# Recognition of an HPt Domain by a Small Designed Binder

A histidine stands on one of the helices of the site examined here, in the HPt domain-containing protein of *Anaerofustis stercorihominis*. Domains of this family use a histidine to relay phosphoryl groups in signaling.

Target sequence: MNGVLNELNENGVDIKSVIERFAGNEGLCTKFILKFVDDKSFNEAKEALNEKDFEKVLVGVHTLKGVSANLGMTDLYKECDNVVIKIRANDHEIEKDMQKIEDEYDRIVNIIKKYK

Starting binder, 68 residues: MDEKTLRRLLRRQIDFNVAGDGPFNSSSIPEEGGEREDLRAFLFEMFEDVADEDILEAVLDELLDEAF

This is the structural model for those sequences.
């Protein structure tokens, strides 16, 4: 397991599951992990929240949900899913949930950026 | 990446994403085309730099039609 995959695995990302889904191709896994820091979905969701545009928040958080699940970022996926569920149920009290997403997002991104 | 390898990998991703608690599970979301089109866009963006785009679009459409 190479450097970024090993560090993420030690820090709560389910890297073994990701590698298995890519048929053992660690190179592809690394490529997709490094690409994660270029994803703009969460920043767009945060901007939308400041404007109270919850449909746009949903778009950004739902995209981040999909990315995080596919890259083994289980805690990030769960926090995104909580927000998606709340918005679809017209519960707009999501500031604490969005902060949980941001904390986990920043933690993961700071790890990945070390290998860019 | 050749088409045979791409098809095998995409099947694994689609199965993961639409299964049970997967992020694109269609059984719990009644929106017409929503989860399918979101998954399509996600997988296209993921693989666009490692596969021919025309082949990627064709394989994605075929496999997503089978899954949804």
């Amino acid at each position: 397991m190479n450097g970024v995959l090993n560090e993420l695995n030690e820090n709560g990302v389910d890297i073994k599951s990701v590698i298995e889904r890519f048929a053992g191709n660690e190179g592809l896994c690394t490529k997709f992990i490094l690409k994660f820091v270029d994803d703009k979905s969460f920043n767009e969701a945060k901007e939308a929240l400041n404007e109270k545009d919850f449909e746009k928040v949903l778009v950004g958080v739902h995209t981040l949900k999909g990315v995080s699940a596919n890259l083994g970022m289980t805690d990030l996926y769960k926090e995104c899913d909580n927000v998606v569920i709340k918005i679809r149920a017209n519960d707009h009290e999501i500031e604490k949930d969005m902060q949980k997403i941001e904390d986990e997002y920043d933690r993961i991104v700071n790890i990945i950026k070390k290998y860019k | 990446m050749d088409e045979k390898t791409l098809r095998r990998l995409l099947r694994r991703q689609i199965d993961f994403n639409v299964a049970g608690d997967g992020p694109f599970n269609s059984s719990s979301i009644p929106e017409e085309g929503g989860e399918r089109e979101d998954l399509r866009a996600f997988l296209f963006e993921m693989f666009e730099d490692v596969a021919d785009e025309d082949i990627l679009e064709a394989v994605l459409d075929e496999l997503l039609d089978e899954a949804f």

All structures and outcomes below are computed, and experiments could give different answers.

Besides the histidine, H62, the target offers a hydrophobic patch (F22, L28, F32), a helical stretch of small and polar residues (G66, V67, A69, N70), and several basic side chains, including K35, K65 and R88. The binder meets them with two helices and neighboring loops. Edits always refer to the binder. Each variant is built from and compared with the working design, the best one so far.

## 1. M1Q + F42Q + D49L

Variant M1Q + F42Q + D49L behaves in the model as a compromised binder. The binder's F42, on its second helix, lies across the target's G66, V67 and N70, whereas glutamine keeps only G66. Binder position 1 lets go of the target's L28, and position 49 trades a salt bridge with the target's K35 for nonpolar contact with F32 and K35. Glycine leaves room for a flat ring, so losing F42 plausibly matters, though the three edits cannot be separated.

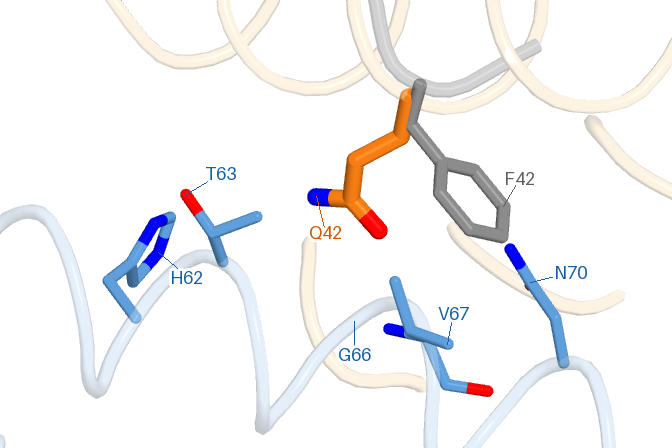
F42Q near the target's G66, V67 and N70, with the old side chain gray, the new one orange and target residues blue. These views use one predicted model apiece and draw its polar contacts as dashes; the text follows the consensus of the predictions, so the two can differ.

## 2. M1V + N17D + F47L

M1V + N17D + F47L is evaluated for its effect on binding, and the predicted call is unfavorable. No reliable bound arrangement emerges. In the working design, the binder's M1 touches the target's L28, N17 hydrogen-bonds to the target's N70, and F47 rests against the target's F22 and F32. Aspartate lacks the amide's hydrogen-bond donor and leucine has less surface than phenylalanine, so either could contribute.

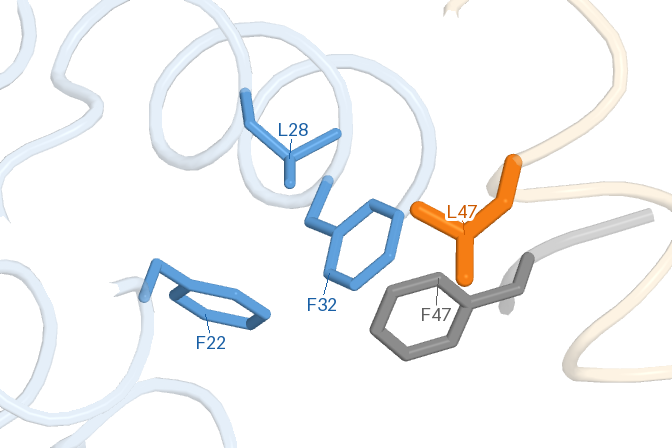
F47L beside the target's F22, L28 and F32.

## 3. R12K + E35R

Here is the call for R12K + E35R: predicted binding is about flat. On the binder's first helix, lysine gives up R12's hydrogen bond to the target's E20 backbone and leans against the target's R21. Binder position 35 loses its hydrogen bond to the target's H62 and its salt bridge to R88. These bonds appear dispensable, or are offset by new contacts from the binder's I29 and M46. The working design stands.

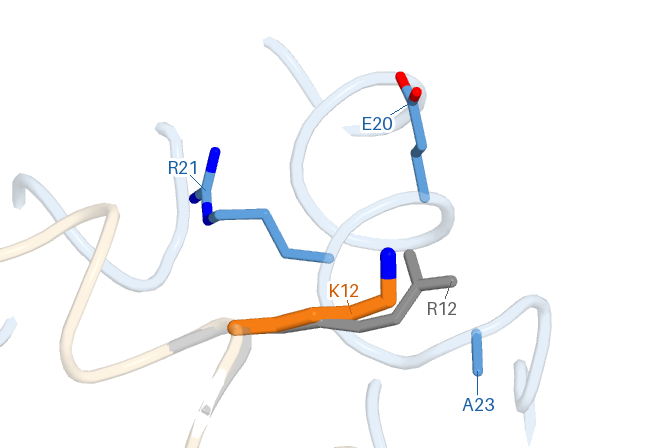
R12K with the target's E20, R21 and A23.

## 4. M1Y + L9F + F42T

Variant M1Y + L9F + F42T is predicted to be a weaker binder. The binder's Y1 adds a hydrogen bond to the target's N25, and F9 reaches the target's L28 as well as F22. However, the binder's T42 and F16 both lose touch with the target's N70, and its E45 sits near the like-charged target D39. Gains at one edge apparently fail to pay for losses elsewhere.

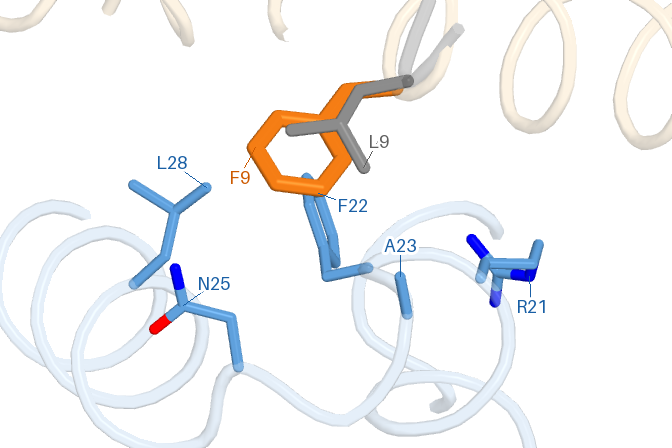
L9F among the target's F22, N25 and L28.

## 5. L9Q + R12Y

For L9Q + R12Y, the computed effect on binding is strongly unfavorable. The model cannot place the binder with confidence. Glutamine puts a polar amide where the binder's L9 meets the target's F22 ring, and tyrosine replaces the flexible arginine that reaches the target's E20 backbone. Either could unseat the first helix.

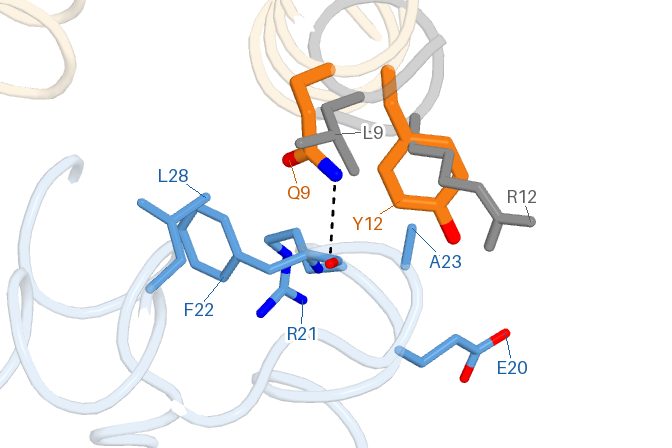
L9Q and R12Y near the target's E20, R21 and F22.

## 6. L9K + N17S + V50F

The call for L9K + N17S + V50F is that predicted binding is sharply down. Again there is no trustworthy complex. Lysine brings charge to the position facing the target's F22, serine may be too short to reach the target's N70, and phenylalanine enlarges a loop residue that meets the target's L28 and K31. A polar position 9 is the feature shared with the previous variant.

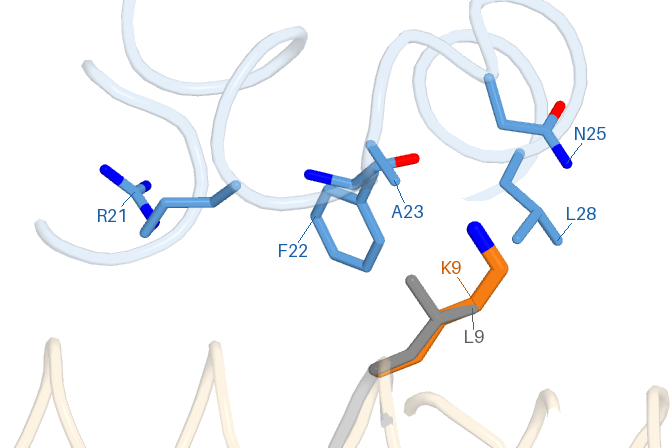
L9K, overlaid on the earlier design's pose, near the target's F22 and L28.

## 7. F16Q + E35S + D49K

Variant F16Q + E35S + D49K behaves in the model as a severely compromised binder. Its placement is uncertain. The edits remove a ring spanning the target's R21, A69 and N70, and put a positive charge where the binder's D49 pairs with the target's K35. These are likelier causes than E35S, since variant 3 tolerates losing that glutamate.

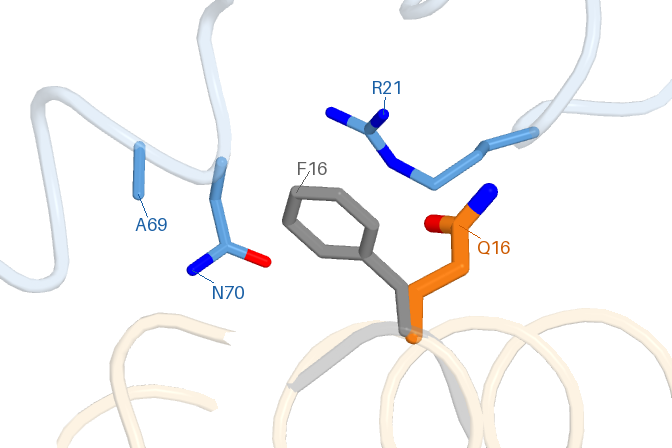
F16Q, overlaid on the earlier design's pose, with the target's R21, A69 and N70.

## 8. L9Q + N17Q + V50W

When L9Q + N17Q + V50W is evaluated, the prediction is strongly unfavorable. No dependable pose is found. The binder's amide facing the target's N70 grows longer, and a large indole replaces the valine beside the target's L28 and K31. Polar residues at binder position 9 keep accompanying large losses with different partners, which suggests that the target's F22 needs a nonpolar neighbor.

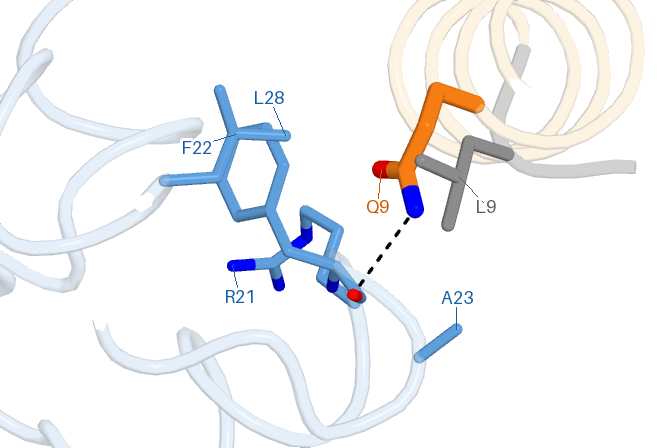
L9Q with the target's R21, F22 and L28.

## 9. N17Y + D38Q

Here is the call for N17Y + D38Q: modelled binding is down. The binder's Y17 lies against the target's G66 and N70 and hydrogen-bonds to the G66 backbone, replacing the bond to N70. Its Q38 turns a glancing contact with the target's H62 into a hydrogen bond. Meanwhile, the binder's Q13 loses its bond to the target's R21 backbone and F16 leaves N70, so the larger ring may disturb its helix neighbors.

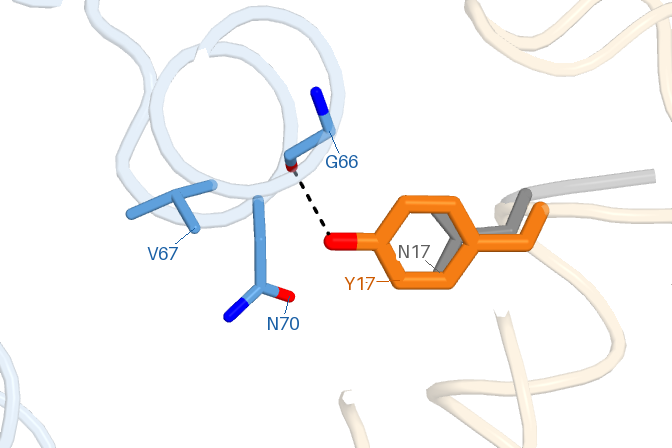
N17Y against the target's G66, V67 and N70.

## 10. M1I + F47I + D49Q

Variant M1I + F47I + D49Q is expected to be a poorer binder. The model settles on no clear complex. Isoleucine replaces both the methionine by the target's L28 and the ring against the target's F22 and F32, while glutamine removes the charge facing the target's K35. The result echoes variant 2, which also puts aliphatic residues at binder positions 1 and 47.

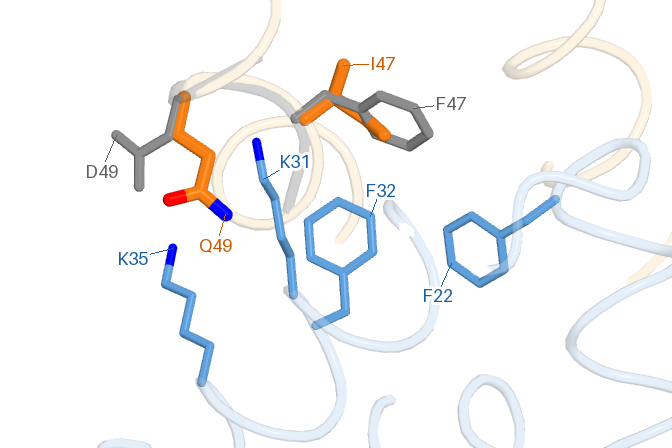
F47I and D49Q near the target's F22, F32 and K35.

## 11. Q13L + S28D

Q13L + S28D is evaluated for its effect on binding, and the predicted call is favorable. The binder's L13 gives up glutamine's hydrogen bond to the target's R21 backbone and nestles against R21 and F22. In the loop, where the binder's S28 has no lasting contact, aspartate forms salt bridges with the target's K65 and R88 and a hydrogen bond with H62, and its backbone also bonds to R88.

The flanking positive charges presumably outweigh repulsion from the target's nearby D81. Each edit suits its surroundings, though their shares are unknown. Both enter the working design.

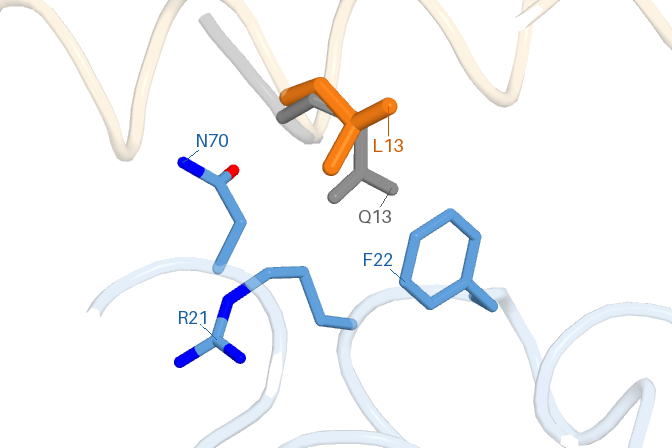
Q13L beside the target's R21, F22 and N70.

## 12. R12M + F16A

The call for R12M + F16A is that predicted binding is down. The binder adopts a different pose. Its M12 touches the target's R21 but lacks arginine's backbone hydrogen bonds to E20 and R21. Its A16 only grazes the target's N70, where the ring covers R21, A69 and N70. The first helix seems to depend on one or both original side chains for its position.

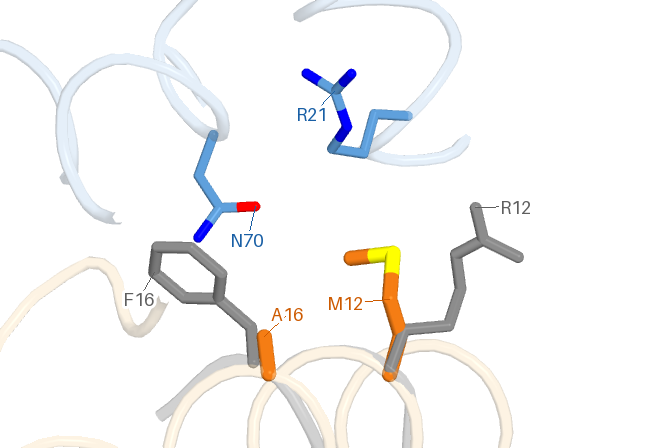
R12M and F16A near the target's R21 and N70, with the old binder overlaid on the new pose.

## 13. L9V + E35R + D38T

Variant L9V + E35R + D38T behaves in the model as an improved binder. The binder's V9 touches the target's L28 as well as F22, and its R8 and R12 gain contact with the target's A23 and R21, although a few other contacts lapse. The smaller side chain may let the first helix settle closer.

Binder positions 35 and 38 have no steady target contact before or after. Removing their acids could act indirectly, perhaps by easing repulsion in this acidic part of the binder. All three edits are carried forward.

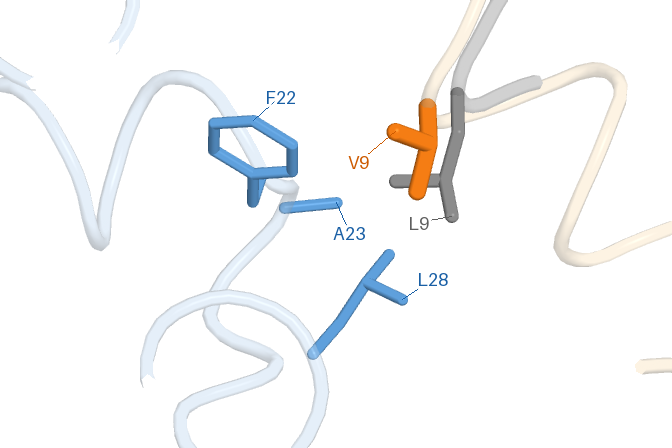
L9V with the target's F22, A23 and L28.

## 14. R12V + P23A

For R12V + P23A, the computed effect on binding is strongly unfavorable. The binder's V12 keeps the target's R21 but loses A23 and the E20 backbone. Its loop proline rests against the target's G66 and A69, whereas alanine merely brushes V67. The pose shifts, taking the binder's M1 and V9 off the target's L28. Lost reach at position 12 and lost loop rigidity are both plausible causes.

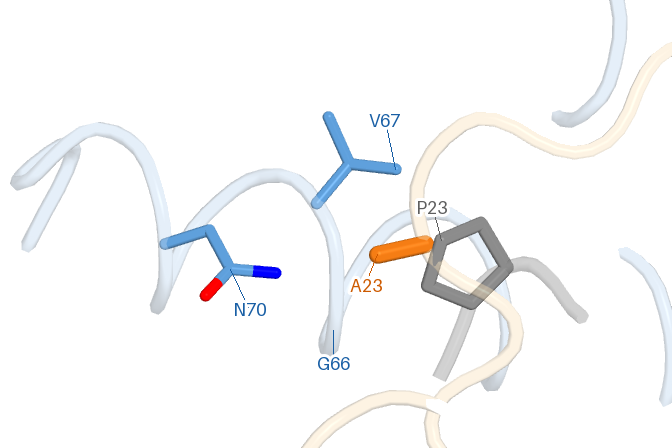
P23A near the target's G66, V67 and N70, with the old binder overlaid on the new pose.

## 15. R8E + V9I + R40K

Here is the call for R8E + V9I + R40K: predicted binding is essentially level. Binder position 8 touches the target's A23 with either charge, and position 40 stays clear of the target. The binder's I9 keeps the target's F22 but not L28, which suggests that F22 is the more important partner. The edits are not kept.

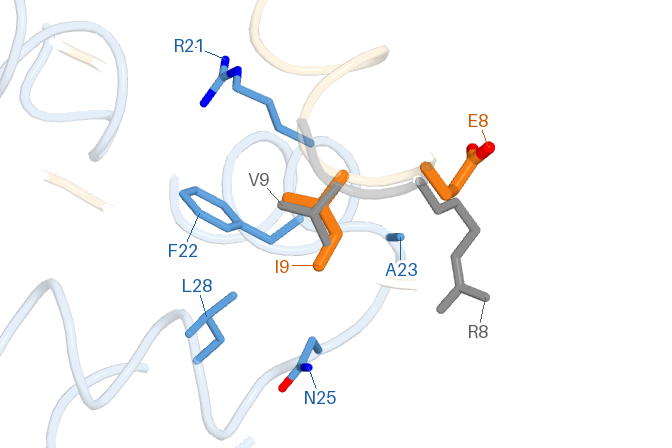
V9I and R8E near the target's F22, A23 and L28.

## 16. S26P + D28S + E57D

Variant S26P + D28S + E57D is predicted to be a weaker binder. Serine at binder position 28 hydrogen-bonds to the target's H62 and K65 and keeps the backbone bond to R88, but the salt bridges are gone. Binder positions 26 and 57 make no steady target contact. The lost charge is the simplest explanation, although proline may also alter the loop.

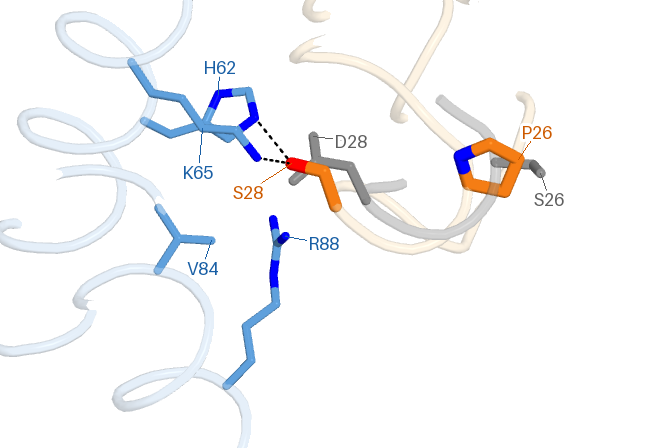
D28S and S26P near the target's H62, K65 and R88.

## 17. M1F + D21S + D49S

On evaluation, M1F + D21S + D49S has an unfavorable predicted effect on binding. The binder's F1 still meets the target's L28, and its position 21 still only skims the target's Y77. The clear change is at binder position 49, where serine loses the salt bridge to the target's K35. That pairing probably contributes, though it is never tested alone.

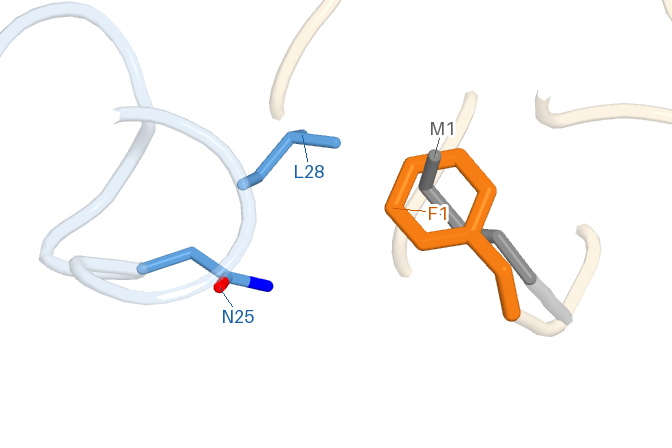
M1F beside the target's N25 and L28.

## 18. R12K + E45D

The call for R12K + E45D is that computed binding is about flat. The binder's K12 loses the bond to the target's E20 backbone but stays against R21 and A23. Either acid at binder position 45 makes only faint contact with the target's K35. As in variant 3, a long basic side chain seems to suffice at position 12. The working design is retained.

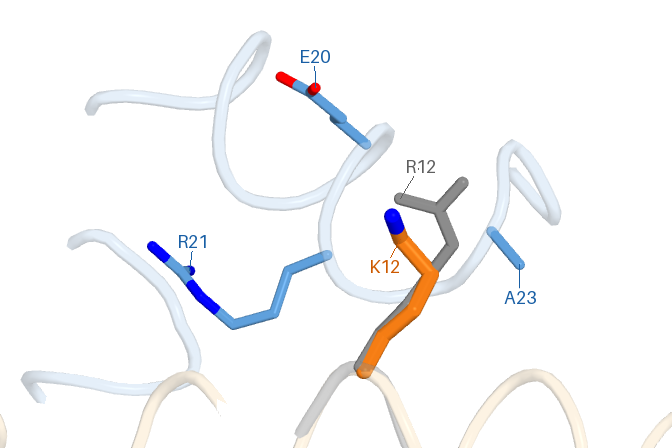
R12K alongside the target's E20, R21 and A23.

## 19. V9I + F24L + V50Y

Variant V9I + F24L + V50Y behaves in the model as a binder equivalent to the working design. The binder's I9 again keeps only the target's F22, and L24 largely withdraws from the target's H62. Its Y50 adds the target's L28 to the K31 and F32 that valine touches. An aromatic residue can therefore fit here, so bulk at position 50 is a doubtful explanation for variants 6 and 8. The edits are not adopted.

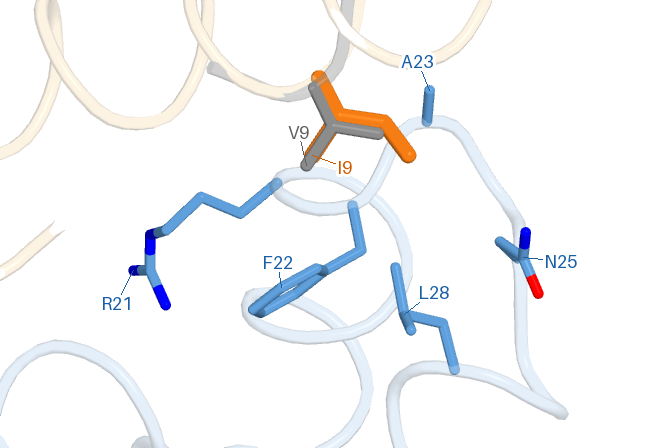
V9I among the target's R21, F22 and L28.

## What the target asks of a binder

The best design is variant 13, which carries L9V + Q13L + S28D + E35R + D38T. It has a confidently modelled interface and is predicted to bind far better than the start.

Final binder: MDEKTLRRVLRRLIDFNVAGDGPFNSSDIPEEGGRRETLRAFLFEMFEDVADEDILEAVLDELLDEAF

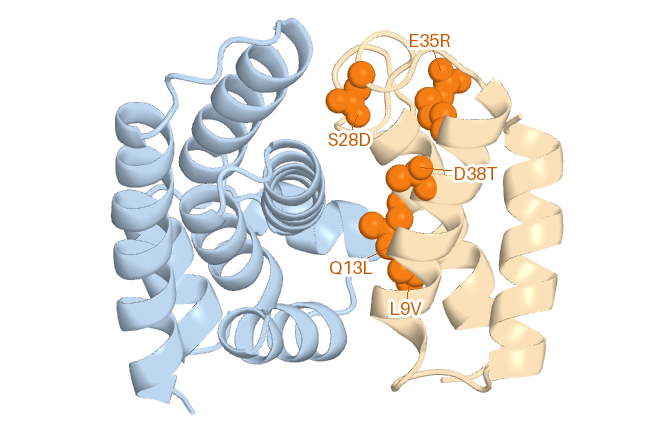
The final complex, with the target pale blue, the binder pale orange and side chains that differ from the start as orange spheres.

The predictions favor aliphatic residues against the target's F22: valine or isoleucine at binder position 9, and leucine at 13. They favor an aspartate at binder position 28, between the target's K65 and R88 and beside H62, and another at 49, facing the target's K35. Binder position 12 suits arginine or lysine, lying along the target's R21.

They also favor keeping the binder's F16, N17, P23 and F42 over the target's surface from G66 to N70, with F47 against the target's F32 and M1 by the target's L28. Every variant altering these residues fares worse, though always with other edits present. Binder positions 8, 24, 40, 45 and 50 appear more tolerant.

The changes to avoid, on these predictions, are polar residues at binder position 9, uncharged residues at 12, smaller replacements for the rings at 16, 42 and 47, and loss of the acids at 28 and 49.